Nanobody replacements at the surface of ABRACL

The target was the Costars family protein ABRACL: MVLVSHPSRSSNVLRSAAPATERKRSASEKMNVEHEITLLVDEIRRLGSKNADGKTSVKFGVLFNDDKCANLFEALVGTLKAAKRKKIITFNGELLLQGVHDNVDVILLQE

The starting nanobody, numbered sequentially along its chain, was: DVQLVESGGGSVQAGGSLRLSCAASGRTFSSLGIAWFRQAPGKEREFVVAIQVSDGDTSYADSVKGRFTISVDNAKDTVYLQMNSLKPEDTAVYYCAAFIYSGGGTVNFDYWGLGTQVTVSS

Structure prediction before any mutation:
């Protein structure tokens, strides 16, 4: 009998468009959200620029339409709301809708 | 399919108040988002406010923030728009629209009411 060791290949394909909902999050889902917030901060720094207050700011529409962000975030608005709850970012309102809120500023609150 | 009926429009003096209603039917209300848009003569339709019925999350246009409040009555499948401190610039036909929000920000406003007129005189 031959025991075959496969090198594990991580999938780079992210599922799109899963709704972020009110369900209770498991420990695995908490770790994924915290990881996604770390990625979000990096993307805000990559795509954004300094505003008048010296903070990095990016339009929601820029994040939404970016190809890398589309591959990284299963539910971009869910990740944004989680980051806002943790006071890592801010943006006006609670709901971000493509086409309507493209010009809403997403502002990084940390250096 | 979703049917939307607006009501509560009318004429008021500047500084006055109105409450608009948007009654929804034809789909489970808790699965909907409801938005208000408005259109003044000669202008493009503009966003006013939206609410996701399931969690109560909202976003307001800057021009109405602090003056307008959106709320939900789940028993009546109805969304209300309380409009306070009205200005002549708020004069428009107000439309409610329904959307299904299922992910990372994508939305289509596929269902619209017929609109209700709001007139604010100076």
């Amino acid at each position: 009998m031959v025991l075959v060791s496969h090198p594990s290949r991580s999938s780079n394909v992210l599922r799109s468009a899963a709704p972020a909902t009110e369900r209770k999050r498991s420990a695995s889902e908490k770790m994924n959200v915290e990881h996604e917030i770390t990625l979000l901060v990096d993307e805000i720094r990559r795509l954004g620029s300094k505003n008048a207050d010296g903070k990095t700011s990016v339009k929601f529409g820029v994040l939404f339409n970016d190809d890398k962000c589309a591959n990284l975030f299963e539910a971009l608005v869910g990740t944004l709301k989680a980051a806002k709850r943790k006071k890592i970012i801010t943006f006006n309102g609670e709901l971000l809708l493509q086409g309507v809120h493209d010009n809403v500023d997403v502002i990084l609150l940390q250096e | 399919d979703v049917q939307l009926v607006e009501s509560g429009g009318g004429s008021v003096q500047a500084g006055g108040s109105l409450r608009l209603s948007c009654a929804a039917s034809g789909r489970t209300f808790s699965s909907l988002g409801i938005a208000w848009f408005r259109q003044a003569p000669g202008k493009e339709r503009e966003f006013v406010v939206a609410i996701q019925v399931s969690d109560g999350d909202t976003s307001y246009a800057d021009s109405v923030k602090g003056r307008f409040t959106i709320s939900v009555d789940n028993a009546k499948d109805t969304v209300y728009l309380q409009m306070n401190s009205l200005k002549p610039e708020d004069t428009a036909v107000y439309y409610c629209a329904a959307f299904i929000y299922s992910g990372g920000g994508t939305v289509n406003f596929d269902y619209w009411g017929l609109g209700t007129q709001v007139t604010v005189s100076s």

All structures and binding outcomes here came from computational prediction, and none was measured in an experiment.

The first step was G105->F in CDR3, and predicted binding went down. The glycine had made a backbone-to-backbone hydrogen bond with target Q98. Phenylalanine lay against target V13, R15 and F64 instead, and the binder shifted. The new packing apparently did not repay the lost bond.

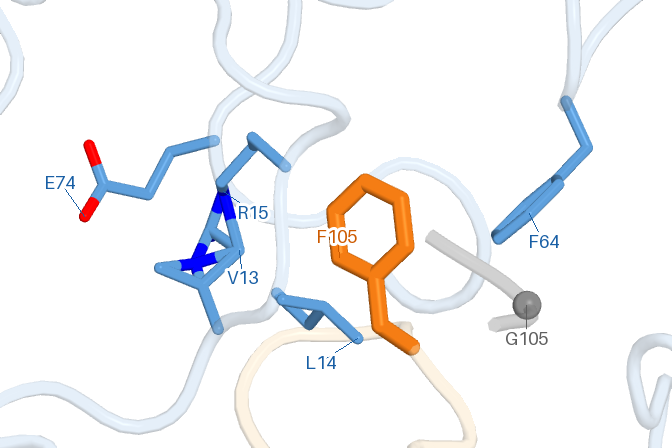
G105->F near target V13, R15 and F64, with the old side chain gray, the new one orange and target residues blue. Dashes in these pictures mark polar contacts in a single prediction; the text counts only contacts that most of the models share.

After D55->H + S102->F + G103->I, predicted binding deteriorated sharply. In CDR2, D55 lost its salt bridge to target K81. In CDR3, F102 only grazed the target, while I103 gained packing on target A75. The binder moved and the G105 backbone bond disappeared, though no single replacement could be blamed.

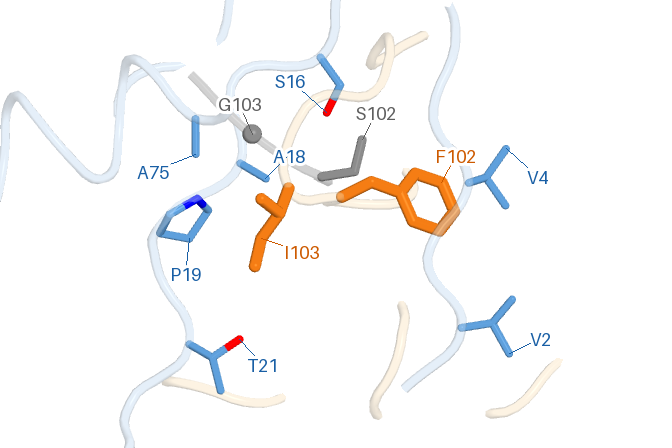
G103->I and S102->F near target A18, P19 and A75.

Bearing D57->W + F99->Y + S102->R, the nanobody was predicted to bind far less strongly. D57 in CDR2 had paired with target K81, and F99 in CDR3 had rested on target L97. The variant could not be placed reliably, so there were no new contacts to explain the loss.

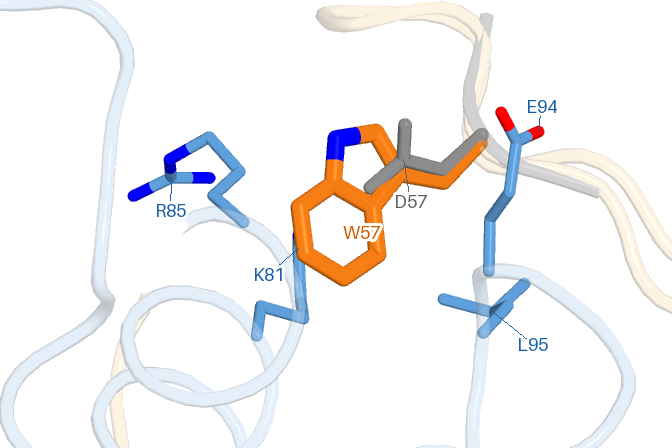
D57->W laid onto the earlier pose, with target K81, E94 and L95.

With D57->E + Y101->L + S102->R installed, the design was modelled as an inferior binder. E57 kept the salt bridge to target K81, and R102 found no stable partner. Y101 in CDR3 had covered target V77, L95 and L97 and hydrogen-bonded to the L96 backbone, whereas leucine retained only L97. The pose also shifted, leaving the cause unresolved.

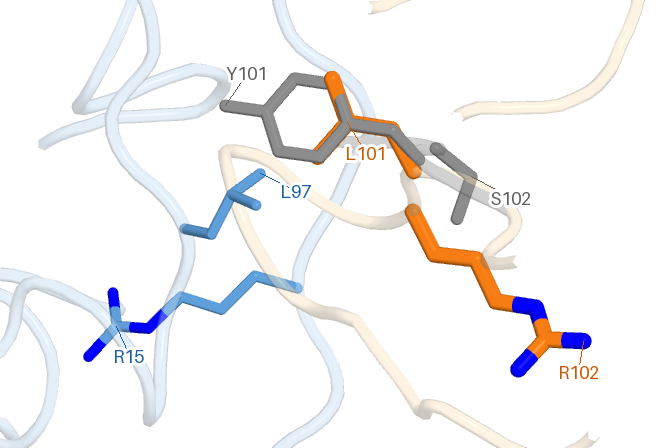
Y101->L and S102->R with target R15 and L97.

The predicted affinity with G105->V trailed that of the current lead, still the starting design. Valine merely brushed target L14, and the backbone bond to target Q98 was lost again. Since two quite different side chains had the same effect, this spot probably needed glycine's small size or flexibility to bring the backbones together.

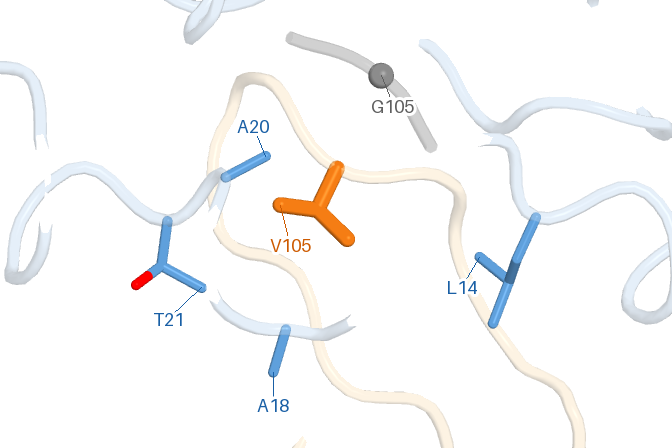
G105->V near target L14, A18 and T21.

With D55->E + T58->V + F109->Y in place, the target was predicted to be engaged less well than by the current lead. E55 did not preserve the salt bridge to target K81. V58 in CDR2 kept its backbone bonds to target E94, but lost threonine's side-chain bond to E94 and the backbone pairing with target L95. At the end of CDR3, Y109 only skimmed target V100, where phenylalanine had packed. Any of these losses might have mattered.

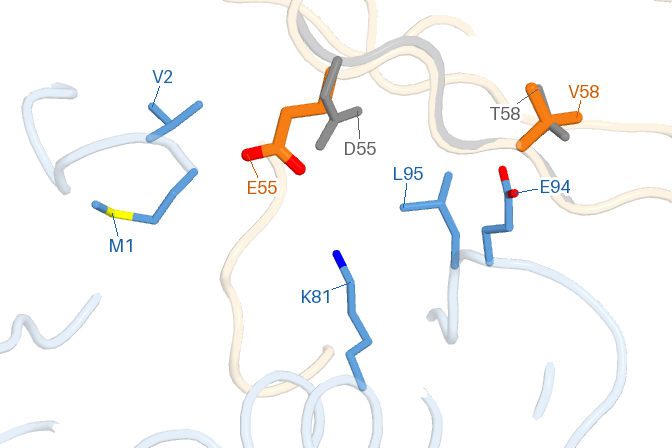
T58->V and D55->E with target M1, V2, K81, E94 and L95.

The step G56->Q + S59->T + F109->G sent predicted binding steeply downward. The nanobody adopted a different pose, with Q56 in CDR2 making no lasting contact. S59 had hydrogen-bonded to the backbone of target E94 and L95, but threonine engaged target H101 instead. Glycine at 109 removed the ring covering target V100, plausibly part of the damage.

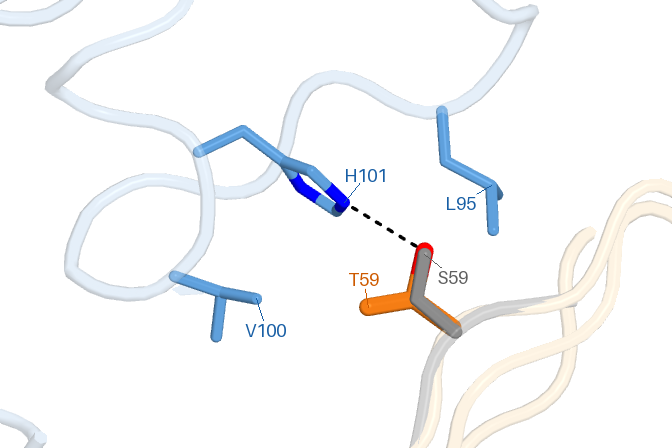
S59->T with target L95, V100 and H101.

Predicted binding after G104->S improved, and this variant became the current lead. The CDR3 glycine had lightly touched target F64, A75, L76 and V77, and serine added only a faint contact with E74. The contacts did not really explain the gain, although serine may have steadied a glycine-rich loop.

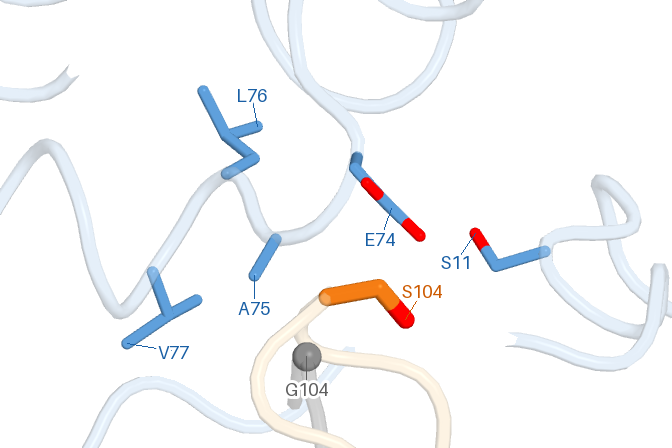
G104->S beside target E74, A75, L76 and V77.

Carrying S54->H, the nanobody was expected to bind with essentially unchanged strength. This CDR2 serine had no consistent partner, and histidine only grazed target E22 in a shifted pose. The position seemed peripheral, and serine stayed.

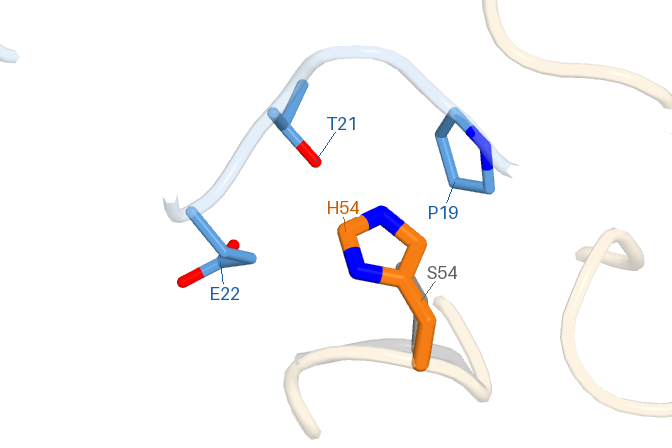
S54->H near target P19, T21 and E22.

With D57->G + S59->F + T106->S installed, the design was predicted to be a superior binder, and all three replacements were carried forward. F59 gave up serine's hydrogen bonds but spread across target N92, G93, L95, L96, H101 and V104, a partly hydrophobic loop surface well suited to a ring. G57 lost the salt bridge to target K81, but also removed a negative charge from beside target E94. S106 in CDR3 settled against target F64, while Q52 and T58 lost contacts with target L95. The ring looked the likeliest contributor, but was never tested alone.

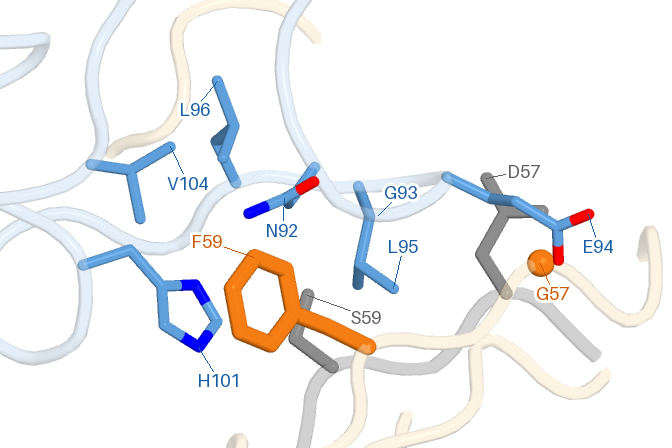
S59->F and D57->G with target N92, E94, L95, H101 and V104.

The computed affinity with T58->I about equalled that of the current lead. Isoleucine lost the side-chain hydrogen bond to target E94 but kept both backbone bonds, suggesting that the main chain did most of the work here. Threonine was retained.

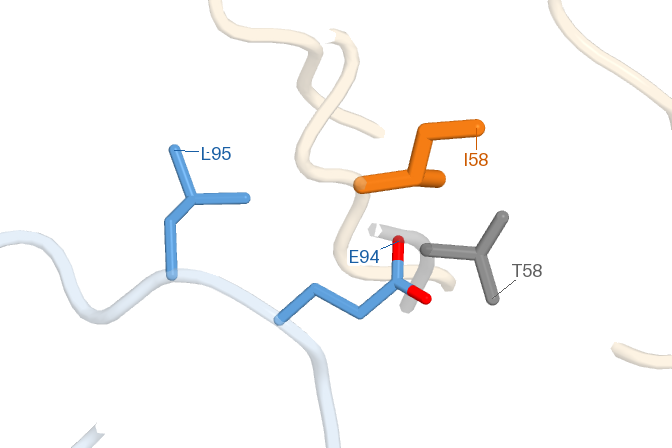
T58->I beside target E94 and L95.

With S106->L in place, the target was modelled as engaged about as well as by the current lead. Both side chains lay against target F64, so the extra hydrophobic bulk apparently added little, and serine stayed.

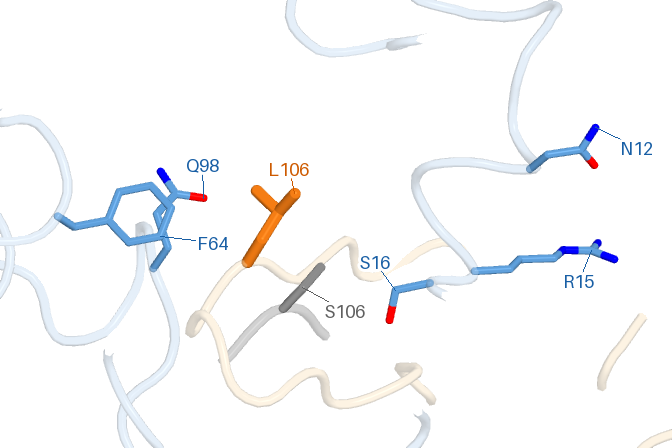
S106->L near target R15, F64 and Q98.

For A50->Y + D55->R + V107->H, predicted binding fell a long way. A50 in CDR2 had sat at the edge of target L95 and L97, D55 had paired with target K81, and V107 in CDR3 had packed on L97. No trustworthy pose emerged. Crowding around the leucines and a positive charge facing the lysine were both possible causes.

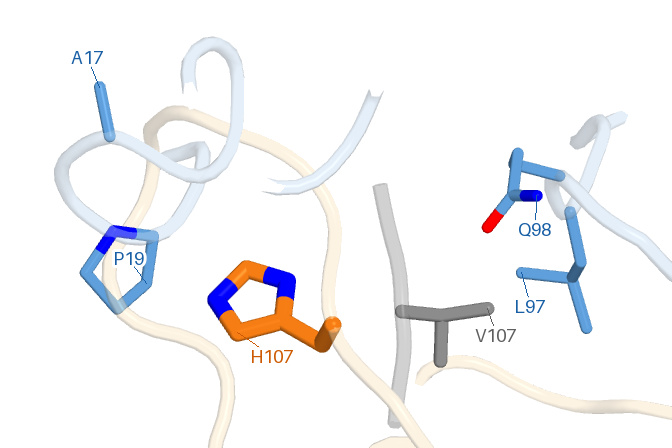
V107->H laid onto the earlier pose, with target L97 and Q98.

Modelled binding after G56->F remained comparable. The pose shifted, but phenylalanine, like glycine, did no more than brush target E94. The ring seemed to have nothing to pack into and was not kept.

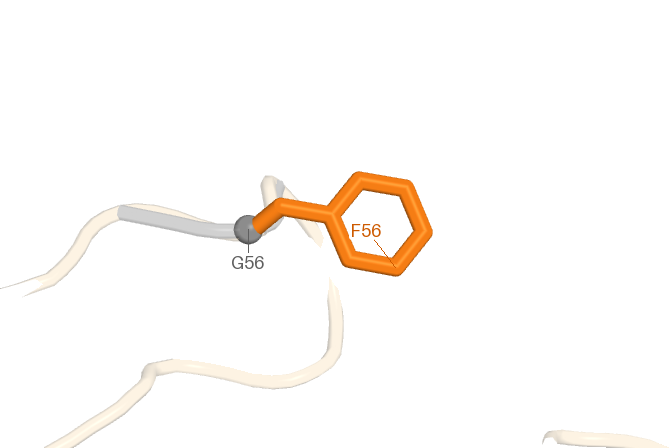
G56->F, with no target residue close enough to be drawn.

Bearing Y101->V, the nanobody was predicted to bind more strongly, and it became the current lead. Valine kept the packing on target L97 while giving up target L95 and the hydrogen bond to the L96 backbone. The salt bridge from D55 to target K81 and the packing of S106 on target F64 went too, so these contact changes did not explain the gain. A compact side chain may have let CDR3 settle better. Leucine had made the same L97 contact in a poorer design, but alongside other replacements and on an earlier lead.

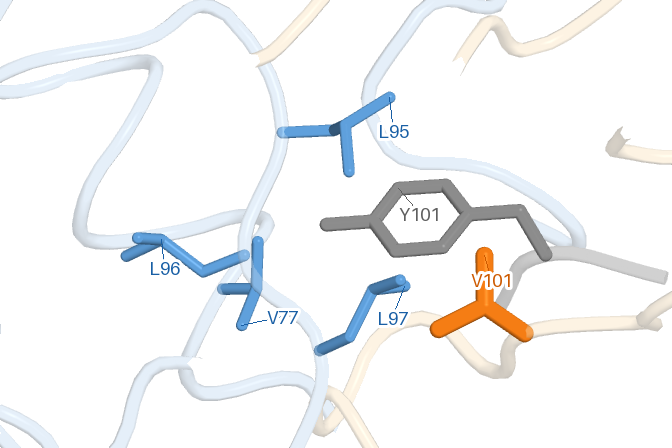
Y101->V with target V77, L95, L96 and L97.

With G56->W + F59->Y + S106->D installed, the design was predicted to be a far inferior binder. W56 only grazed target E94, Y59 covered the same residues as phenylalanine, and D106 lay against target F64. The contacts offered no clear explanation, though burying a hydroxyl or placing a carboxylate against a nonpolar ring could have been costly.

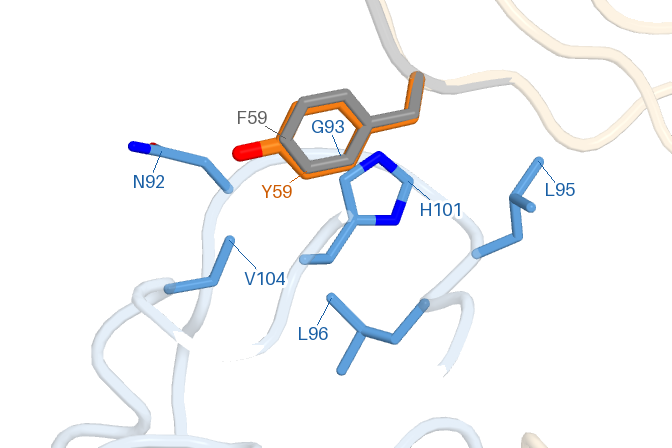
F59->Y with target N92, L95, L96, H101 and V104.

The best design overall carried D57->G + S59->F + Y101->V + G104->S + T106->S. It was predicted to bind far better than the starting nanobody, with a confidently modelled interface, and its sequence was: DVQLVESGGGSVQAGGSLRLSCAASGRTFSSLGIAWFRQAPGKEREFVVAIQVSDGGTFYADSVKGRFTISVDNAKDTVYLQMNSLKPEDTAVYYCAAFIVSGSGSVNFDYWGLGTQVTVSS

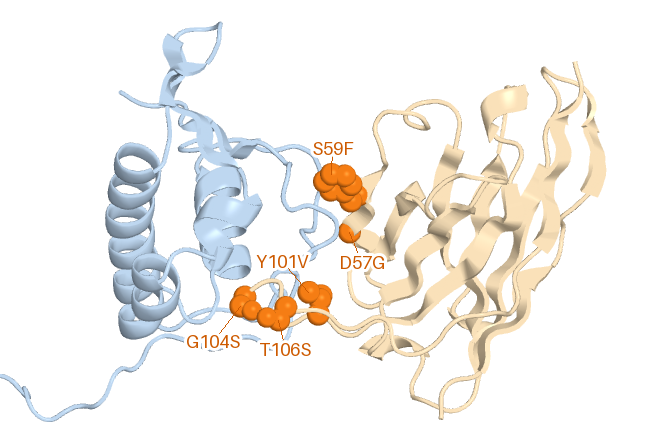
The final complex, with the target pale blue, the binder pale orange and side chains differing from the start as orange spheres.

The predictions favored a binder that covered the target's loop from N92 to V104 with nonpolar side chains and anchored itself through backbone hydrogen bonds. Phenylalanine at binder position 59 spanned much of that loop. Binder F99, V101 and V107 gathered on target L97, with valine preferred to tyrosine at 101. Framework F47 covered target V100 and H101, and binder F109 also rested on V100.

The backbone anchors ran from binder T58 to target E94, from binder G103 to target V77 and G78, and from binder G105 to target Q98. Glycine was favored at 105, where both larger residues broke the bond, and serine at neighboring 104. Binder positions 54, 56, 58 and 106 each tolerated a larger residue without predicted benefit, and the best design needed neither salt bridge to target K81. Beyond bulk at 105, the predictions argued against combinations that put polar or charged groups on the nonpolar contacts or removed the F109 ring, although those replacements were never tested singly.